Target, the sensor of an ECF-type sigma factor from Spirosomataceae: MKFKPMRTKLLLSTFFLFLSVISFAQKPSGRSGGNMERIKAMKVGLITEKLQLTEEQAKTFWPTYNKFEGEKRQLSRTLREKMKLNAERELTEKEEIKRQDEVFALKAKEVDLAKKYRPEFLQSISAKQYSDLVLAEREFNQMLLRELHERRRERKD

Starting binder: MSEEYDELMERLEASNSEDADIIIFLLDELYQNSIDDDEKIERFEQLVAEMYEIFASNPDAKGFTQEQVEKAADLFEEFLDKVG

The predicted pose of the binder on its target:
Amino acid sequence: MKFKPMRTKLLLSTFFLFLSVISFAQKPSGRSGGNMERIKAMKVGLITEKLQLTEEQAKTFWPTYNKFEGEKRQLSRTLREKMKLNAERELTEKEEIKRQDEVFALKAKEVDLAKKYRPEFLQSISAKQYSDLVLAEREFNQMLLRELHERRRERKD
Amino acid sequence: MSEEYDELMERLEASNSEDADIIIFLLDELYQNSIDDDEKIERFEQLVAEMYEIFASNPDAKGFTQEQVEKAADLFEEFLDKVG
């Protein structure tokens, strides 16, 4: 199922700009954006199929999913920066304690983020579909792994 | 440890291959799902170190060999079996 943008131009512009910013926020390269977009489209297709999203559910599910994933990625980047700080430079005892406290707080925020977003997901999908999302994401990783095993050199760019 | 991850991602991105795109996507997904758990992130760092050894030693101007890609896929499978 292909999701078409809503007619509200602000939300549509923000959604497409958010996707573009995510692609831009990753290192720009000579890499074809077509293959990364194909991989993302495969994920959308698998999740849509495994959850059996209706067209109505998909209209609100995907903006919510993308917003959640963007916030989760931001937390994960911040957590990584704090976790590696003491390997990048020598910290004082006080600085190391503060770093540890921040790491604990960030790990808790990732759990809290999932809890915050569950009610938003449940506005568009059932609780069963929400549980299936975790399984669908695991299945997508397996699908990519199968593709990696099955690829031939002649299928490379 | 984080140095190896950044270097691995740079090497993969420089290859401009579809296999590398799949590996990059999987590494990013697994990283996001591992960083908040000490045991998972330790296993992820082991995965990265092994991946780095596979891809750092023999650059290929047109991508990676089938052997390199198959070894990477085996490492992902082993990681997913242990971490879930």

All structures here are predictions, and each binding outcome was computed from the modelled interface rather than measured.

## Candidate 1: D6S+D21L+F25W

The starting binder was the first template. Its Asp6 (helix 1) paired with target Arg80. In helix 2, Asp21 bonded to target Arg31 and Asn35, and Phe25 lay against a largely hydrophobic patch of Met36, Ile39, Lys43, Phe140 and Leu144.

The candidate scored far below the template. The binder shifted, and although Trp25 kept most of the patch, neither Ser6 nor Leu21 could replace the salt bridges, a likely cost against this basic surface.

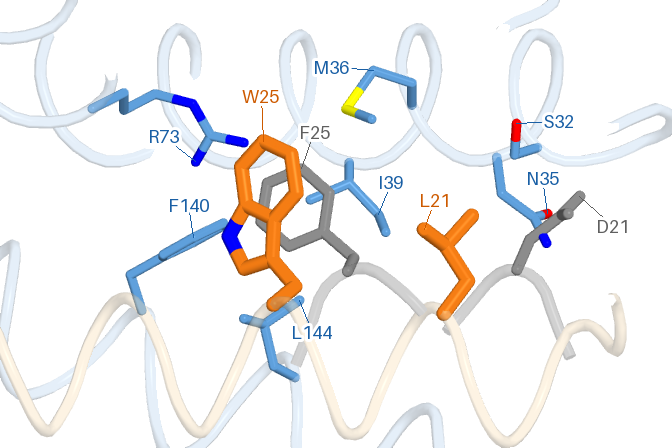
F25W and D21L near target Asn35, Met36, Ile39 and Phe140, with old side chains gray, new ones orange and target residues blue. The close-ups each come from a single predicted structure, whose polar contacts are dashed; only those that persist from model to model count as bonds in the text.

## Candidate 2: A14V+D19S+L26G

Binder Ala14 had no lasting contact. In helix 2, Asp19 paired with target Arg151, and Leu26 rested on Asn141 and Leu144.

This was a predicted loss. The pose moved, Ser19 gave up the salt bridge and Gly26 only grazed target Leu144. Glycine removes packing and tends to destabilize helices, either of which may have mattered.

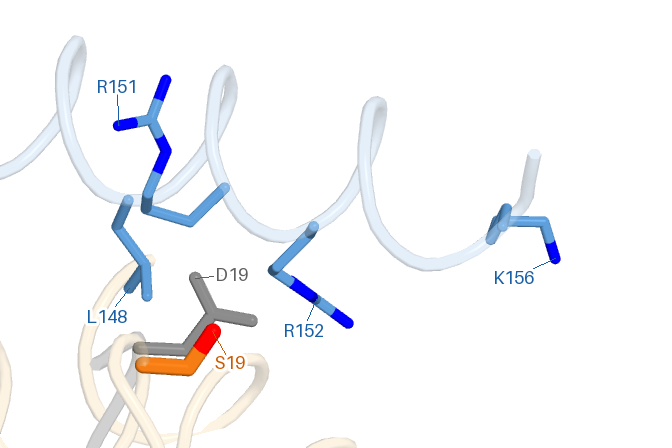
D19S beside target Leu148, Arg151 and Arg152.

## Candidate 3: D21Y+F64E+V69F

Binder Asp21 held target Arg31 and Asn35, loop residue Phe64 made no steady contact, and Val69 (helix 4) touched target Leu148.

The candidate scored below the template. Tyr21 hydrogen-bonded to target Ser32 but lacked the charge to pair with Arg31, and Phe69 hardly met Leu148. The new bond apparently did not repay those losses.

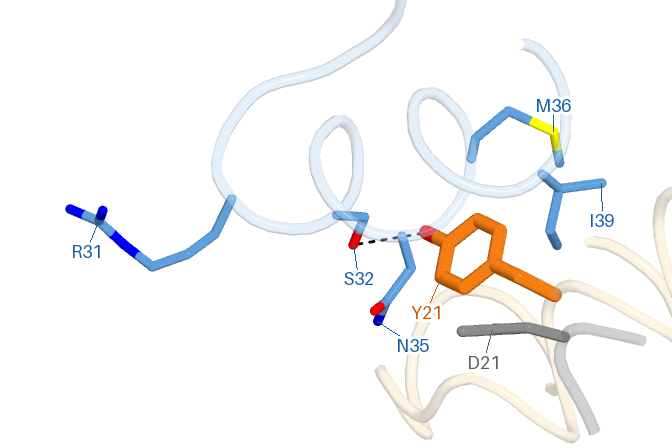
D21Y among target Arg31, Ser32, Asn35 and Met36.

## Candidate 4: L12Y+I23H+E29R

Binder Leu12 (helix 1) brushed target Arg31. In helix 2, Ile23 met target Leu148, and Glu29 bridged Lys43 and Arg73.

A large predicted loss followed, with no reliable placement of the binder. Putting arginine between two positive target residues was a plausible cause, though a polar histidine at position 23 could also have hurt.

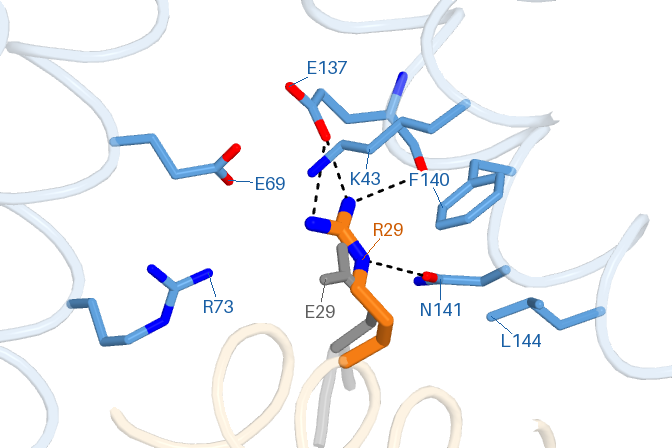
E29R with target Lys43, Arg73 and Phe140.

## Candidate 5: Q32F+N33S+V69E

At the far end of binder helix 2, Gln32 lay on target Arg73 and hydrogen-bonded to Ser76, while Asn33 skimmed Lys72. Binder Val69 touched target Leu148.

The candidate scored about level with the template, which was kept. In a shifted pose, Phe32 lay against target Arg73 and Arg77, Ser33 made little contact and Glu69 none that lasted. Aromatic packing on the arginines may have offset what was lost.

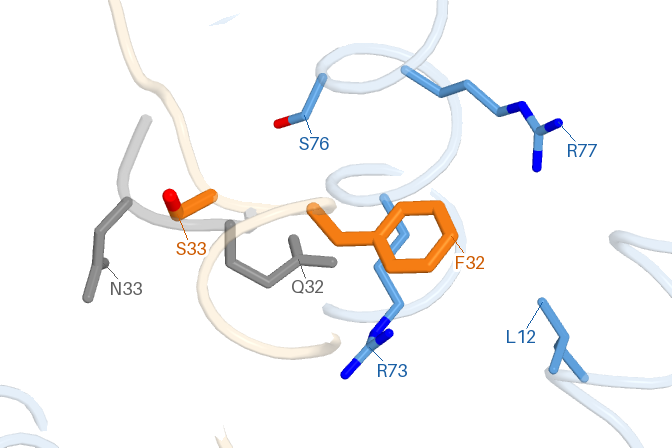
Q32F and N33S near target Arg73, Ser76 and Arg77, with the old binder overlaid on the new pose.

## Candidate 6: E18T+D21E+I35L

Along binder helix 2, Glu18 paired with target Arg151, Asp21 with Arg31, and Ile35 nestled among Ser76, Leu79, Arg80 and Met83.

The result fell far below the template. The binder moved, both salt bridges disappeared, and Leu35 retained only target Arg80. Glu21 and Leu35 preserved the original chemistry, so side-chain length and branching may matter here too.

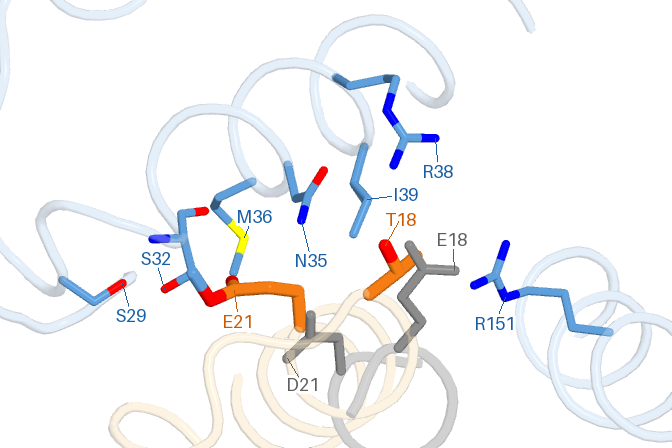
D21E and E18T near target Asn35, Met36 and Arg151.

## Candidate 7: I22R+F25S+D28W

In the middle of binder helix 2, Ile22 sat on target Leu144, Glu147 and Leu148, Phe25 covered the hydrophobic patch, and Asp28 paired with Arg73.

The predicted loss was large, and no dependable complex emerged. Exchanging two central hydrophobic residues for charged and small polar ones probably dismantled the interface core.

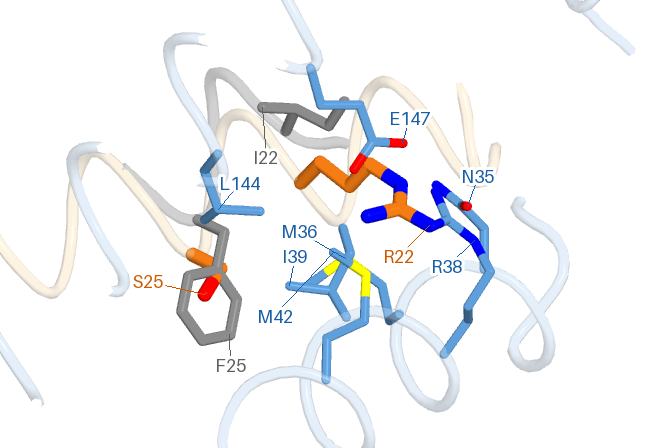
I22R and F25S overlaid on the template's pose, near target Met36, Ile39, Leu144 and Glu147.

## Candidate 8: I41Y+E70S+E77D

Binder Ile41 (helix 3) only just reached target Met83. In helix 4, Glu70 had no steady partner and Glu77 leaned on target Leu145.

This candidate scored above the template and replaced it. Tyr41 settled against target Met83, Ser70 hydrogen-bonded to Arg152, and Asp77 to His149. Extra contacts around an intact core likely helped, though no single mutation could be credited.

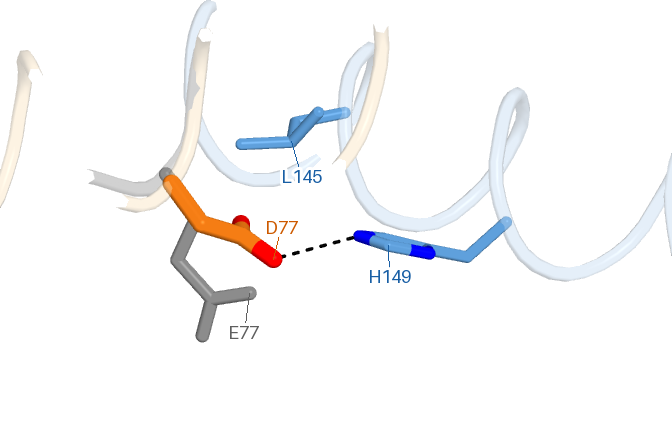
E77D beside target Leu145 and His149.

## Candidate 9: D36A+D38E+V69L

Binder loop residue Asp36 sat near the like-charged target Glu110, Asp38 (helix 3) paired with Lys107, and Val69 touched Leu148.

There was no clear predicted change, and the template stayed. Ala36 rested on target Lys107 and Glu110, Glu38 lost its salt bridge, and Leu69 made only glancing contacts. Relieved repulsion and lost attraction may have cancelled.

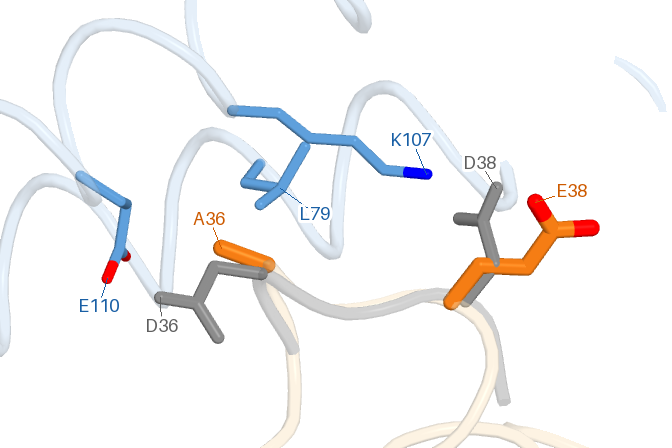
D36A and D38E near target Lys107 and Glu110.

## Candidate 10: S2Q+N16M+E18Q

Binder Ser2 (helix 1) touched target Lys84, loop residue Asn16 grazed Arg31, and Glu18 contacted Asn35 and paired with Arg151.

The mutations brought a predicted loss. Gln2 added contact with target Arg80, and Met16 stayed marginal. Gln18 kept its neighbours but offered Arg151 only a neutral hydrogen bond, suggesting that the charge was useful.

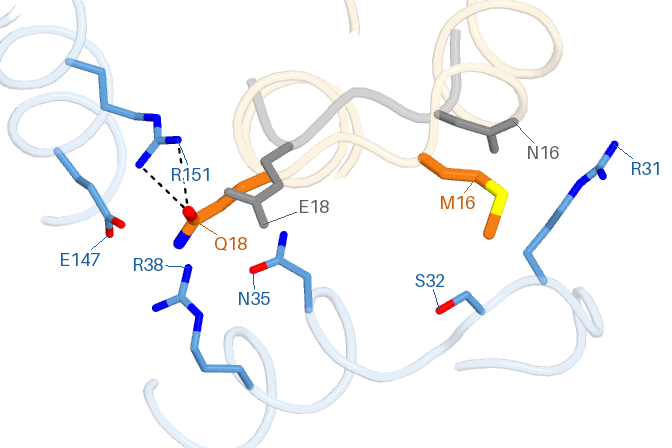
E18Q and N16M near target Arg31, Ser32, Asn35 and Arg151.

## Candidate 11: E3D+F76M+G84D

Binder Glu3 (helix 1) lay near target Glu88, Phe76 (helix 4) covered Leu145 and Leu148, and the backbone of terminal Gly84 bonded to Arg138.

The candidate roughly tied with the template and was not kept. Asp3 paired with target Lys84, while Asp84 scarcely reached Arg138. Met76 still met Leu145, so another large hydrophobic residue seemed tolerable there.

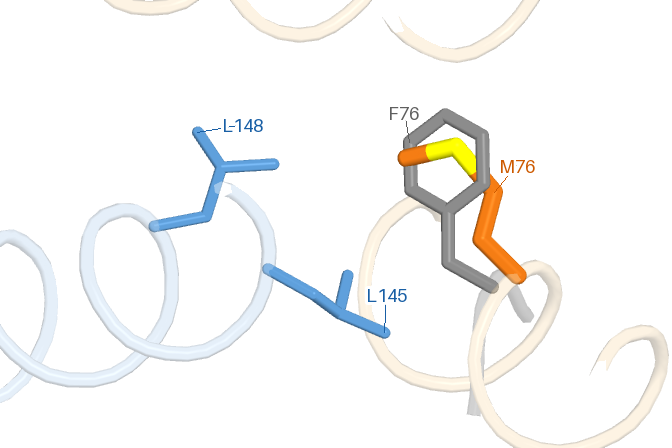
F76M beside target Leu145 and Leu148.

## Candidate 12: N33D+D36A+A73I

Binder Asn33 skimmed target Lys72 and Asn141, Asp36 faced Glu110, and Ala73 (helix 4) touched Leu148 and His149.

A predicted gain made this the new template. Asp33 had no steady partner, Ala36 met target Glu110 without repulsion, and Ile73 extended its packing to Arg152. Fuller hydrophobic coverage and one less charge clash were plausible reasons, although D36A had also been part of the level candidate 9.

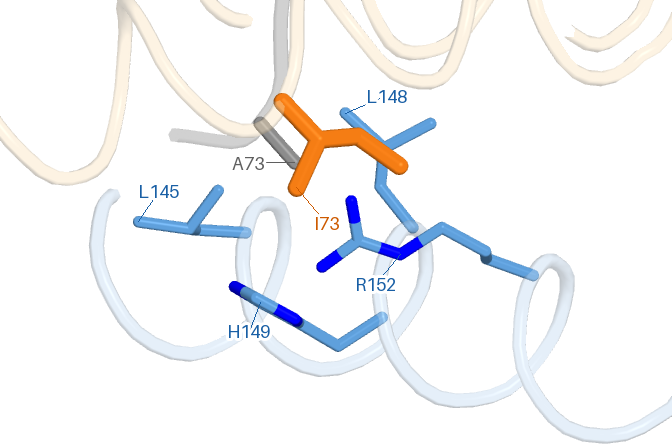
A73I against target Leu148, His149 and Arg152.

## Candidate 13: E3D+L75A+D77E

Binder Glu3 and Leu75 (helix 4) had no lasting target contacts, while Asp77 hydrogen-bonded to target His149.

The candidate scored about the same, leaving the template in place. Asp3 and Ala75 made little or no contact, and Glu77 traded target His149 for Leu145. Either acid appeared workable at 77, so the His149 bond alone probably did not explain candidate 8.

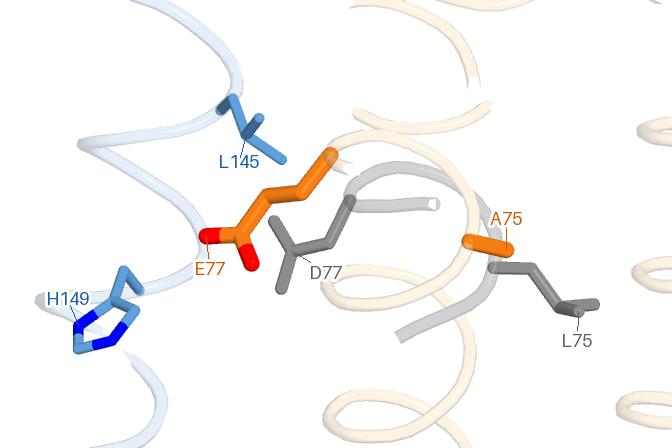
D77E and L75A, with target Leu145 and His149.

## Candidate 14: E13W+D28T+E29D

Binder Glu13 (helix 1) grazed target Arg31 and Asp28 paired with Arg73. Binder Glu29 paired with target Lys43 and touched Phe140, but lay near the acidic Glu137.

Neither a predicted gain nor a loss resulted, and the template stood. Trp13 reached target Met36, but both salt bridges vanished and binder Phe25 lost some packing. The contacts did not readily explain why this cost so little.

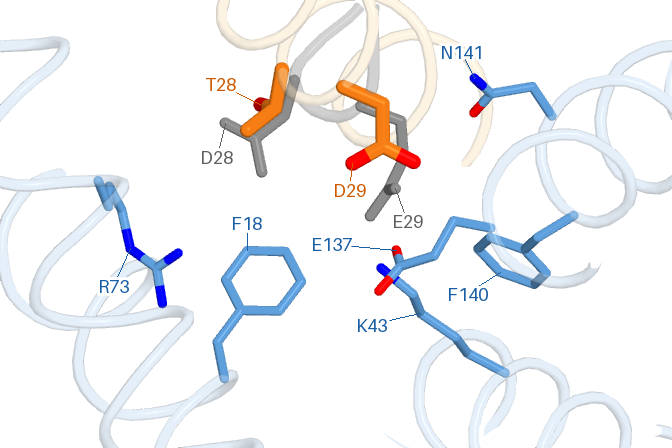
E29D and D28T near target Lys43, Arg73, Glu137 and Phe140.

## Candidate 15: Q32H+I73L+L80Y

Binder Gln32 contacted target Arg73 and Ser76. In helix 4, Ile73 lay on target Leu148, His149 and Arg152, and Leu80 on Leu145.

This one scored below the template. All three replacements kept their partners, and His32 and Leu73 even added contacts. Binder Ile23 and Phe25 lost touch with target Leu148 and Lys40, respectively, but the cause remained unclear.

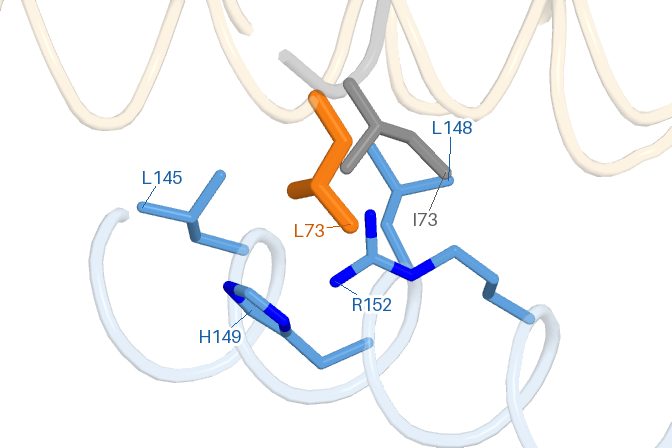
I73L among target Leu145, Leu148, His149 and Arg152.

## Candidate 16: E3K+Y31H+F76R

Binder Glu3 had no steady partner, Tyr31 (helix 2) lay on target Arg80 and bonded to the Ser76 backbone, and Phe76 covered Leu145 and Leu148.

The candidate landed far below the template. His31 kept only target Arg80, Arg76 hardly reached Leu145, and Lys3 found no partner. Losing hydrophobic cover while adding positive charge against a basic target probably hurt.

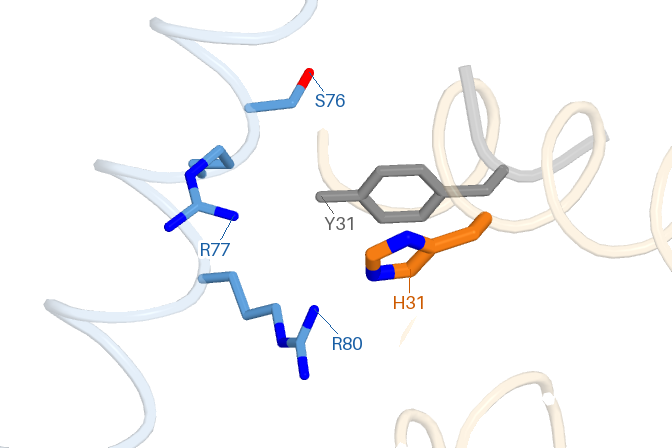
Y31H near target Ser76, Arg77 and Arg80.

## Candidate 17: E18Q+I35L+F76Q

Binder Glu18 paired with target Arg151, Ile35 fitted against Leu79, Arg80 and Met83, and Phe76 covered Leu145 and Leu148.

The outcome was a large predicted loss. Gln18 formed no salt bridge, Leu35 touched only target Ser76, and Gln76 just brushed Leu148. Each mutation echoed an earlier losing candidate, so all three may have contributed.

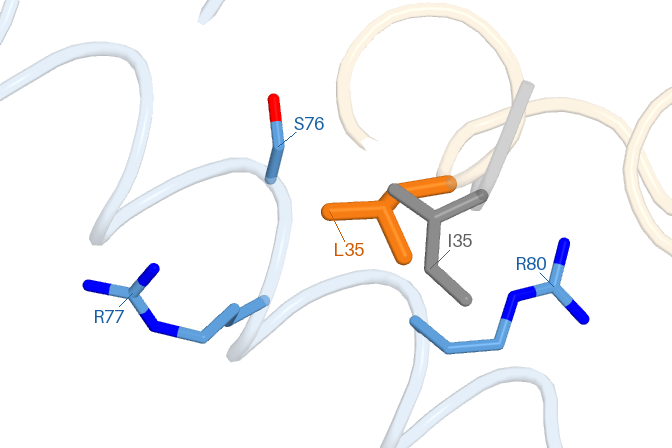
I35L near target Ser76, Arg77 and Arg80, with the old binder overlaid on the new pose.

## What the predictions favor

Candidate 12 was the best design, carrying N33D+D36A+I41Y+E70S+A73I+E77D. It scored above the starting binder and had a confidently predicted interface.

Final binder: MSEEYDELMERLEASNSEDADIIIFLLDELYQDSIADDEKYERFEQLVAEMYEIFASNPDAKGFTQEQVSKAIDLFDEFLDKVG

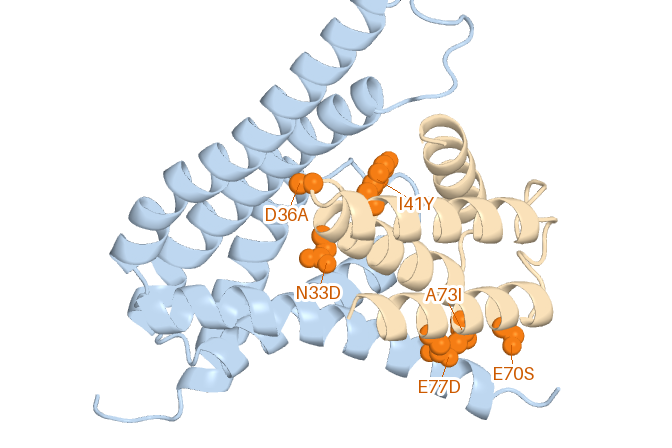
The final complex, with the target pale blue, the binder pale orange and side chains that differ from the start as orange spheres.

Mutations always came in groups, so preferences at single positions are inferences. The predictions favor a hydrophobic core on binder helix 2, with Ile22, Ile23, Phe25 and Leu26 covering target Met36, Ile39, Phe140, Leu144 and Leu148. Helix 4 extends that core toward target Leu145 and Leu148 through Ile73 and a large nonpolar residue at 76, either phenylalanine or methionine. Binder Tyr31, Ile35 and Tyr41 cover a second patch around target Leu79, Arg80 and Met83.

Around these patches, the models favor binder acids facing target arginines: Asp6 toward Arg80, and Glu18 and Asp19 toward Arg151. They also favor aspartate at 21 beside target Asn35, as every candidate replacing it scored lower. Small Ala36 beside target Glu110 and a hydrogen-bonding Ser70 beside Arg152 accompanied predicted gains. Binder positions 28, 38 and 69 tolerated some change, and 77 accepted either acid.

The predictions argue against glycine or polar residues in the hydrophobic core, positive charge at binder positions 22, 29 or 76, a neutral residue at 18, and leucine in place of Ile35.